Mutating a helical minibinder against a plant pentacotripeptide-repeat region

The surface this binder covers is mostly helical, with leucines and valines lying alongside glutamates, lysines and a histidine. It belongs to the pentacotripeptide-repeat region of a PRORP domain-containing protein from Mesangiospermae.

Target sequence: MVEKVVGLYSEHGKVEEMEELLSTVVESGQAVTVLSRVNSGIIRMYATLNRLDDVEYSVGRMLKQGLSFRCADDVEKVICCYFRVEAYDRLDLFLEHIKRSHKLTKSTYDSLVAGYGRAGLSQRLDTVIKDMELAGVR

Starting binder, 71 residues: DDEDEIFAILRRVFRRVFRALMALIASSSGGNAAASAAAFELLLLILYRVFQRLMPKNRKRRERRERERER

This is the structural model for those sequences.
Amino acid sequence: MVEKVVGLYSEHGKVEEMEELLSTVVESGQAVTVLSRVNSGIIRMYATLNRLDDVEYSVGRMLKQGLSFRCADDVEKVICCYFRVEAYDRLDLFLEHIKRSHKLTKSTYDSLVAGYGRAGLSQRLDTVIKDMELAGVR
Amino acid sequence: DDEDEIFAILRRVFRRVFRALMALIASSSGGNAAASAAAFELLLLILYRVFQRLMPKNRKRRERRERERER
């Protein structure tokens, strides 16, 4: 049920309702899987809205709760947001941070390659390709 | 506008109802996790059903919403 409510709120841009839902989950001490799903929904919602400051705040809040990204798709939604707002220096910092605790998947690297290639950022593209080879990702 | 006001009222009512349920659960057993989860699932079902009645998915696309703004 939580994913259905989160989906409806995200689809209709109900930011205040989504934040209230998170507060409710935290106040009531619901299962960590519920907390993780709501954090994922909030981060994806802000990313879809191109609200990068809110994305970064929400990621920091999730990490403070002792959680990490649930899946590569959430990471990719955040990365897409960085590309859409052309915040490449902030993306560099984000990537440094998440590599400490996450192994990037092939699909995540593919997203970086496509994004940097489209943006014409050849040095960052070369760095990503080198990183893929070192990680053994084809 | 009317939609924002309705949702503001709904948030206040649901928050009040949920906190009352949590207080009742805490007073009876000092925090029964199963009862808390059940109350939360009931709240989610209510929110889902109310939202569907206020925002029918077929009528979400009638685009008179563009008259108020772009989404």
């Amino acid at each position: 049920m939580v994913e259905k409510v989160v989906g409806l709120y995200s689809e209709h841009g109900k930011v205040e309702e989504m934040e209230e839902l998170l507060s409710t989950v935290v106040e009531s001490g619901q299962a960590v899987t519920v907390l993780s799903r709501v954090n994922s929904g909030i981060i994806r919602m802000y990313a879809t809205l191109n609200r990068l400051d809110d994305v970064e705040y929400s990621v920091g809040r999730m990490l403070k709760q002792g959680l990490s990204f649930r899946c590569a798709d959430d990471v990719e939604k955040v990365i897409c947001c960085y590309f859409r707002v052309e915040a490449y220096d902030r993306l560099d910092l984000f990537l440094e941070h998440i590599k400490r605790s996450h192994k990037l998947t092939k699909s995540t690297y593919d997203s970086l390659v496509a994004g940097y290639g489209r943006a014409g950022l050849s040095q960052r593209l070369d760095t990503v390709i080198k990183d893929m080879e070192l990680a053994g990702v084809r | 506008d009317d939609e924002d006001e309705i949702f503001a009222i709904l948030r206040r009512v649901f928050r009040r109802v949920f906190r009352a349920l949590m207080a009742l659960i805490a007073s009876s057993s000092g925090g029964n996790a199963a009862a808390s989860a059940a109350a939360f699932e009931l709240l989610l079902l209510i929110l889902y059903r109310v939202f569907q009645r206020l925002m029918p998915k077929n009528r979400k696309r009638r685009e008179r919403r563009e008259r108020e703004r772009e989404r």

The binder's first helix runs along the target from K14 to S28. Its second helix covers the stretch from target M1 to K14 and also reaches L21, T24, V25, Q30 and V34. Every structure and outcome here is computed by a prediction model, and none is measured in a laboratory. Each variant is made from, and compared with, the incumbent, meaning the best design so far. Mutations are always in the binder.

Q: What do S36K and F51Y, both in helix 2, do to the starting design?

A: The pair outperforms it in silico and is carried forward. Position 36 still hydrogen-bonds to target Q30, now through the backbone. F51 touches target L8, Y9, H12 and K14, whereas Y51 keeps only L8, but binder E3 now rests against target H12 and binder R15 against target E20. Neither mutation can be credited alone.

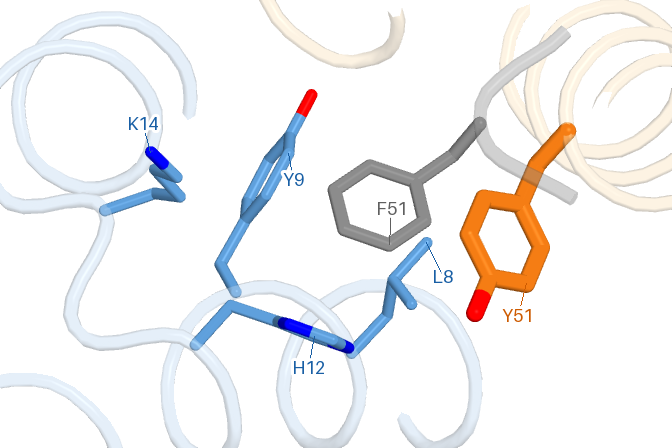
F51Y beside target L8, Y9, H12 and K14, with the old side chain gray, the new one orange and target residues blue. Here and below, any dashes link polar atoms that lie close in one sampled model; the discussion ignores those that don't recur across predictions.

Q: How does E41V, in helix 2, fare?

A: The calculation strongly disfavors it, and no reliable pose emerges. E41 only grazes target M1, so its contacts do not explain the size of the loss.

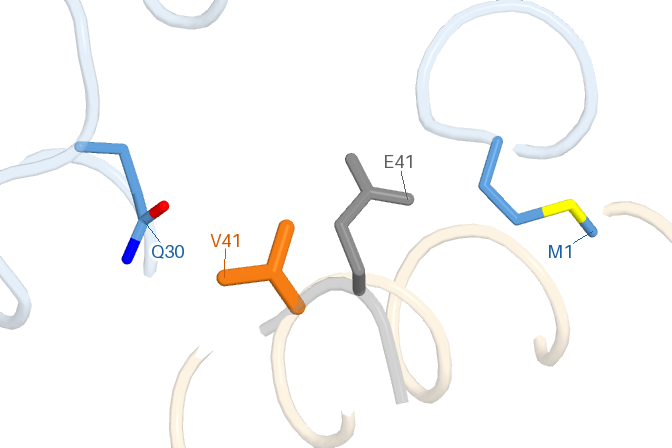
E41V, laid onto the earlier design's pose, near target M1 and Q30.

Q: What happens with a tyrosine on each helix, R11Y and F40Y?

A: The variant underperforms badly in silico and cannot be placed with confidence. In the incumbent, R11 lies against target E16 and E17, forming a salt bridge with E16, while F40 nestles among target L21, T24, V25 and Q30. Either the lost charge or a hydroxyl in that largely nonpolar patch could be responsible.

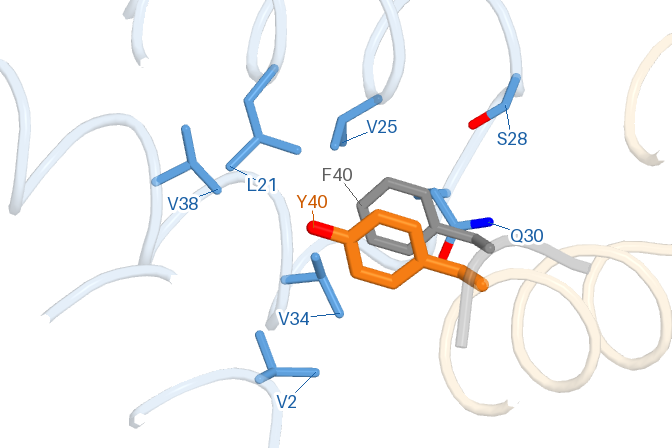
F40Y among target L21, V25, Q30 and V34.

Q: What about F40Q alone?

A: It is expected to hurt greatly, leaving the pose uncertain. Glutamine puts a polar amide where the ring covers target L21 and V25, which suggests that the interface depends on nonpolar packing here.

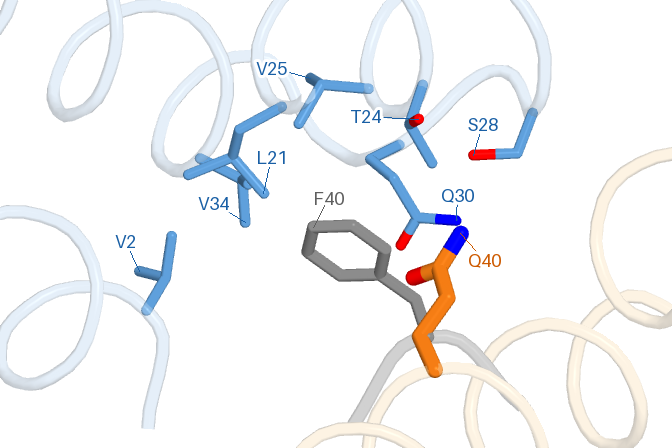
F40Q, overlaid on the earlier pose, with target L21, T24, V25 and Q30.

Q: How does L44W, one turn further along helix 2, compare?

A: It underperforms in silico. L44 sits against target M1, V2 and V5, and tryptophan keeps these while extending to L21 and V25. However, binder F40 loses target L21 and picks up S28. The larger ring may be competing with its neighbor for the same surface.

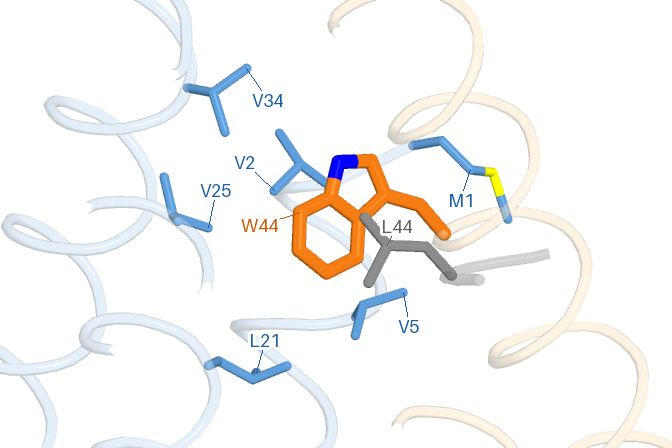
L44W against target M1, V2, V5, L21 and V25.

Q: What follows from F14L in helix 1 with L47G in helix 2?

A: This pair is heavily disfavored by the calculation, with no dependable pose. In the incumbent, F14 covers target E20, L21 and T24, and L47 touches target V5. Both replacements offer less surface, and glycine also tends to destabilize helices, so either may contribute.

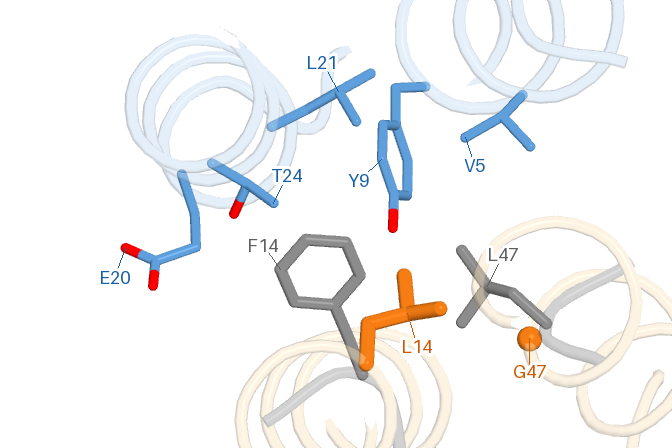
F14L and L47G near target V5, Y9, E20, L21 and T24.

Q: What is the effect of F40E?

A: Glutamate underperforms by a wide margin in silico, and the binder's placement becomes doubtful. Burying a charge against target L21 and V25 is probably costly, and, as with glutamine, the ring is gone.

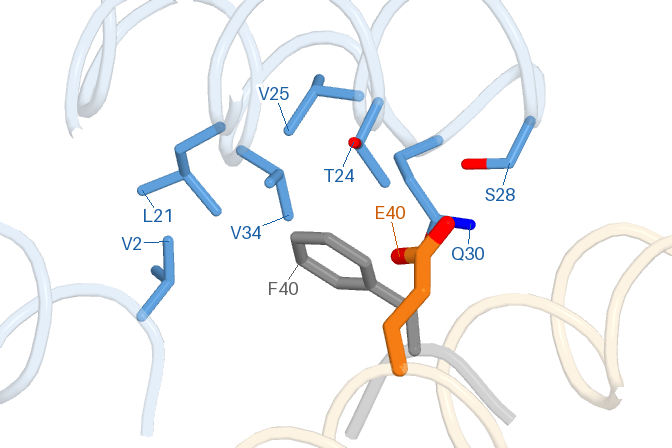
F40E, laid onto the earlier pose, among target L21, T24, V25 and Q30.

Q: And L44S?

A: It is expected to hurt severely, and no convincing complex is predicted. Small, polar serine presumably cannot cover target M1, V2 and V5. Together with L44W, this points to a medium-sized nonpolar side chain.

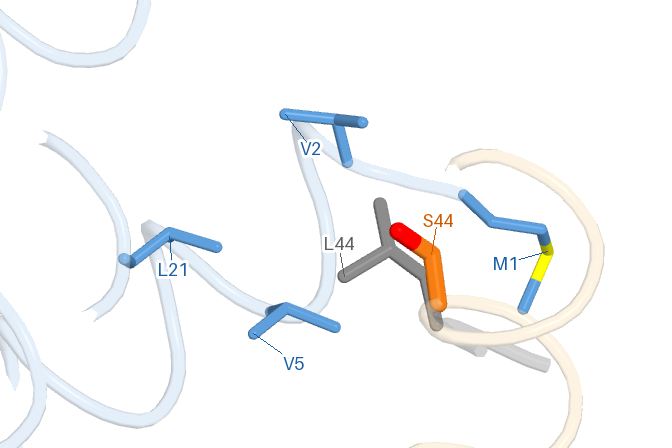
L44S beside target M1, V2 and V5.

Q: How do two valines, F14V and Y51V, perform?

A: The calculation disfavors them. V14 has no lasting contact where F14 covers target E20, L21 and T24, although V51 keeps target L8 and adds Y9. Binder E3 also lets go of target H12, and binder D4 loses its salt bridge to target K14, so the cost may be spread over several sites.

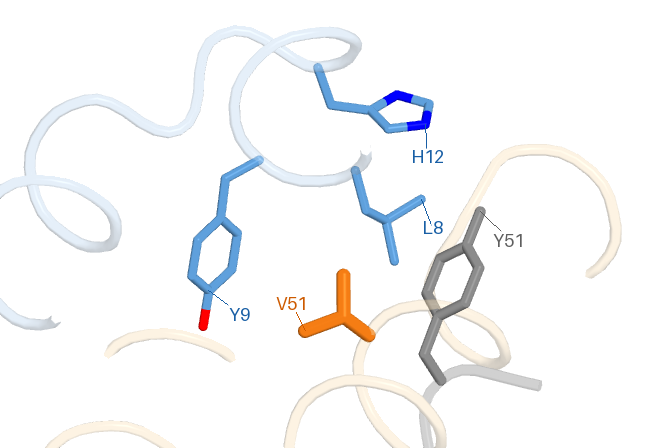
Y51V next to target L8, Y9 and H12.

Q: What if the same positions take F14N and Y51M?

A: The variant greatly underperforms in silico. The pose shifts, with N14 hydrogen-bonding to target Y9 and M51 touching target L8, Y9, H12 and K14. Binder E3 and D4 again lose their partners, and binder R11 comes close to the like charge of target K14. The new contacts apparently cannot make up for this rearrangement.

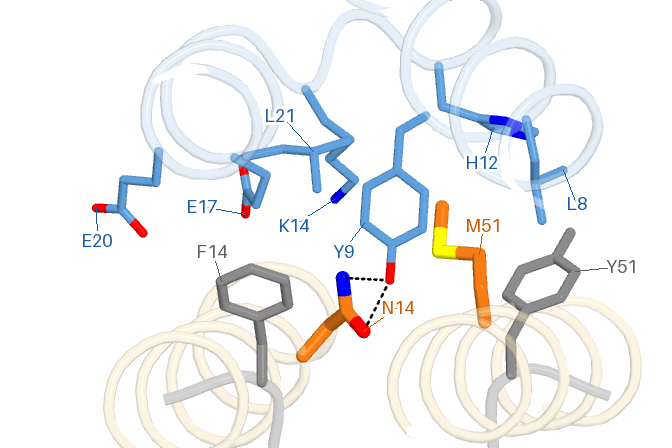
Y51M and F14N with target L8, Y9, H12, K14, E20 and L21.

Q: Where do R15N and K36R leave the design?

A: They come out about level in the calculation, and the incumbent stays. N15 gives up the salt bridge to target E20 and merely brushes it. R36 keeps the backbone hydrogen bond to target Q30, leans on target S28 and bonds to its backbone. The effects may cancel, or both may be small.

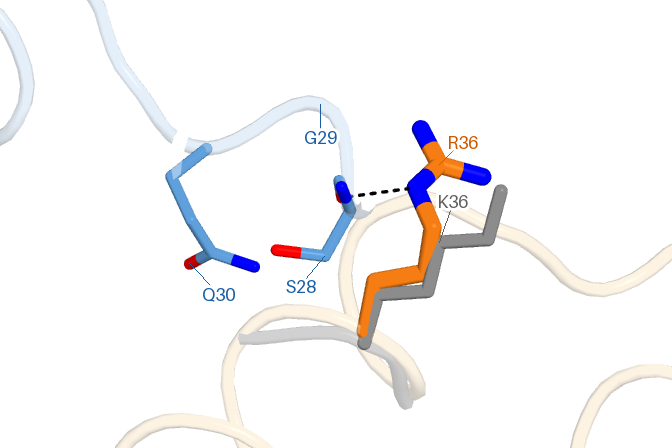
K36R beside target S28, G29 and Q30.

Q: What comes of K36F with L45K, both in helix 2?

A: They are strongly disfavored by the calculation. F36 trades the hydrogen bond for packing against target Q30, A31 and V34, and K45 settles on target M1, which L45 hardly reaches. Binder E41 gains a salt bridge to target R37, but binder F40 loses target L21 and T24. That disturbance may outweigh the additions.

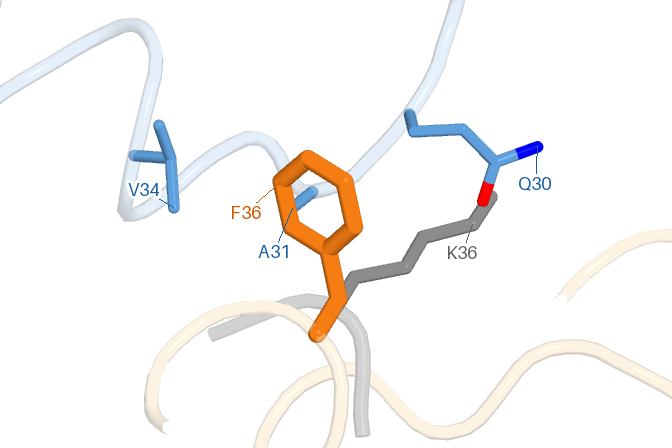
K36F near target Q30, A31 and V34, with the old binder laid onto the new pose.

Q: How does R11H fare together with F40A?

A: The combination is expected to hurt a great deal and yields no trustworthy pose. Mostly neutral histidine is a poor substitute for arginine beside target E16, and alanine is too short to fill the space of F40. The causes cannot be separated, though the result agrees with the other mutations at position 40.

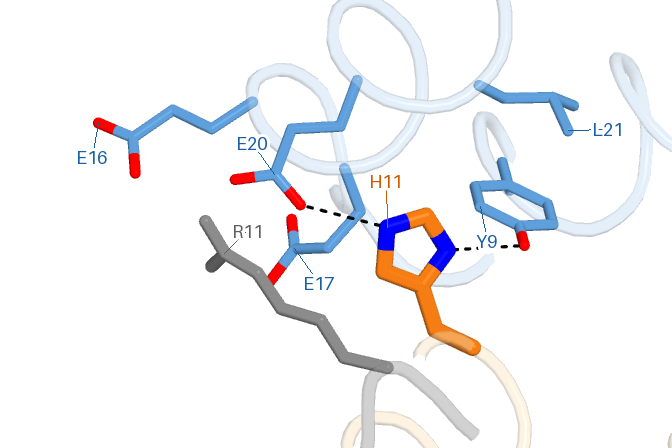
R11H facing target E16, E17 and E20.

Q: What does L47Y do?

A: Tyrosine underperforms in silico. It keeps leucine's contact with target V5 and adds packing and a hydrogen bond to target Y9, while binder E3 stops resting on target H12. The contacts give no clear explanation, although the extra bulk may fit poorly.

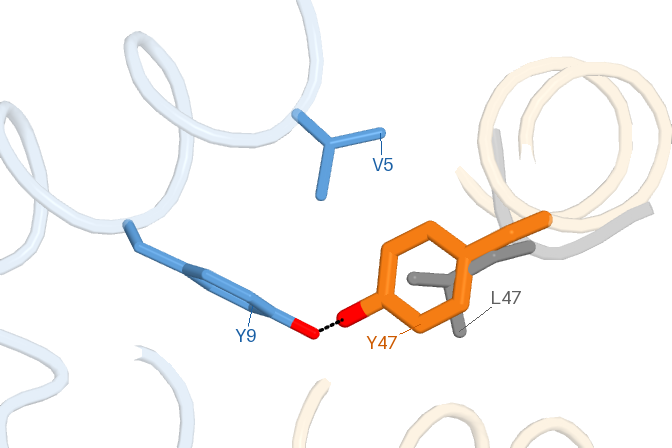
L47Y beside target V5 and Y9.

Q: What about R11L paired with K36R?

A: The pair is disfavored by the calculation. L11 loses hold of target E16 and E17, while R36 again bonds to target S28 and Q30. The pose shifts, with binder R15 and R19 pairing with target E17 and E20 as binder E3 and D4 disengage. Since K36R also appears in a neutral variant, losing R11 is the likelier cause.

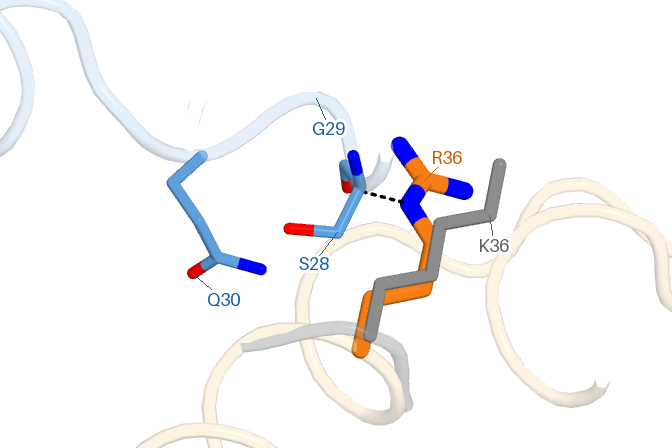
K36R with target S28, G29 and Q30.

Q: How does F7I, early in helix 1, compare?

A: It underperforms sharply in silico, with no reliable placement. The incumbent's F7 contacts target L8, Y9, H12 and K14, a spread that a shorter, branched side chain probably cannot span.

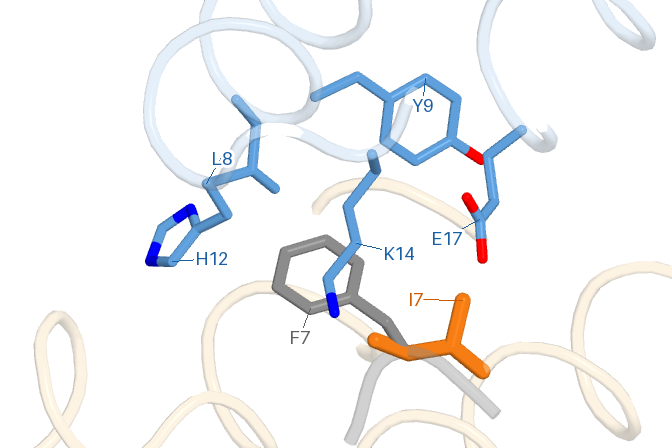
F7I among target L8, Y9, H12 and K14.

Q: What is the effect of L47T?

A: It is expected to help, and it joins the incumbent. Threonine gives up leucine's contact with target V5 and only skims Y9. Elsewhere, binder E3 gains a salt bridge to target K14, and binder L45 settles against target M1. The benefit seems indirect, with a smaller side chain perhaps letting the helices seat better.

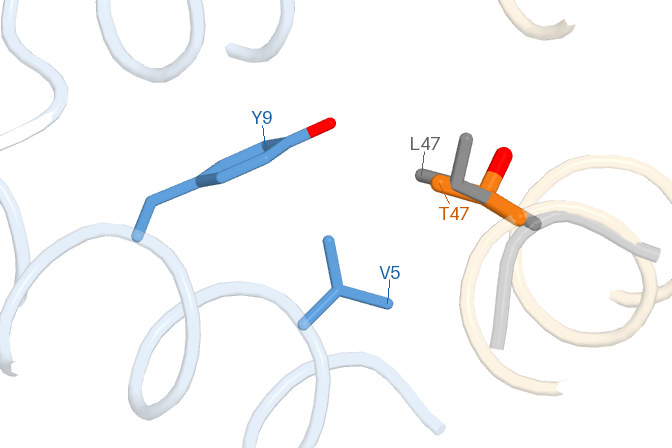
L47T near target V5 and Y9.

Q: What do F18K in helix 1 and A35L in helix 2 do?

A: The calculation favors them, and both are kept. F18 lies against target T24 and E27, whereas K18 retains the T24 packing, hydrogen-bonds to it and forms a salt bridge with E27. Binder Y51 gains target H12, though the new E3 and L45 contacts disappear. Position 35 has no persistent contact before or after. Lysine's match to this polar edge is a plausible explanation, but its effect is not isolated.

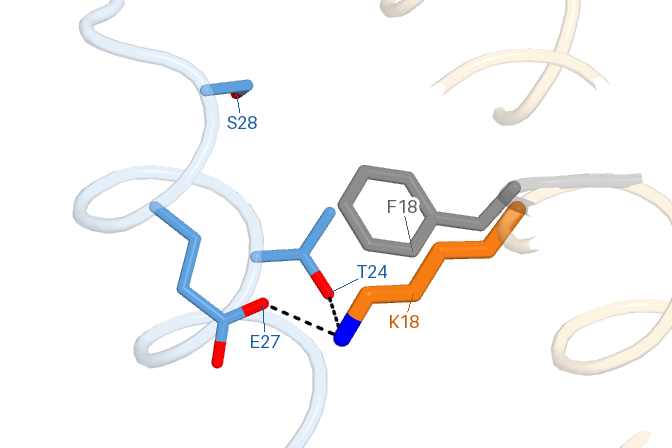
F18K beside target T24, E27 and S28.

The best design overall carries F18K, A35L, S36K, L47T and F51Y. It far outperforms the start in silico, and its interface is predicted with confidence.

Final sequence: DDEDEIFAILRRVFRRVKRALMALIASSSGGNAALKAAAFELLLLITYRVYQRLMPKNRKRRERRERERER

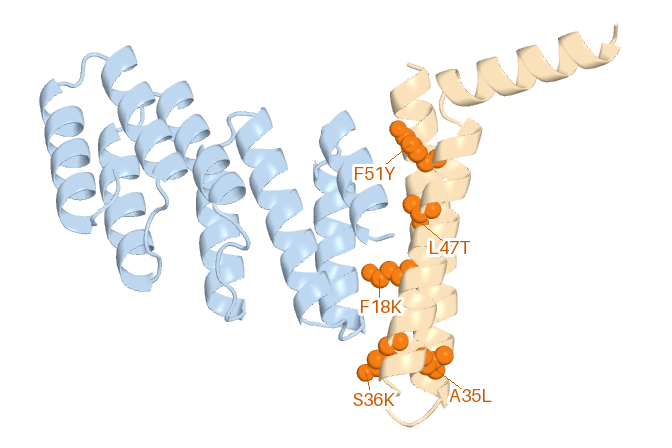
The final complex, with the target pale blue, the binder pale orange and side chains that differ from the start as orange spheres.

Against this target, the predictions favor a nonpolar core of binder F7 on target L8, Y9, H12 and K14, binder F40 on target L21 and V25, and a medium-sized L44 on target M1, V2 and V5. Binder F14 also appears to matter, although it changes only in paired mutations. Binder Y48 covers target M1, K4 and L8 but is untested.

Around that core, they favor complementary polar groups. Binder R11, R15 and K18 face target E16, E17, E20 and E27, binder D4 pairs with target K14, and binder E3 and Y51 hydrogen-bond to target H12. Threonine is preferred to leucine or tyrosine at binder position 47, and E41 to valine despite its scant contact. The changes to avoid, by these predictions, are shrinking the core phenylalanines, putting polar groups at 40 or 44, adding bulk at 44 or 47, and removing the positive charge at 11.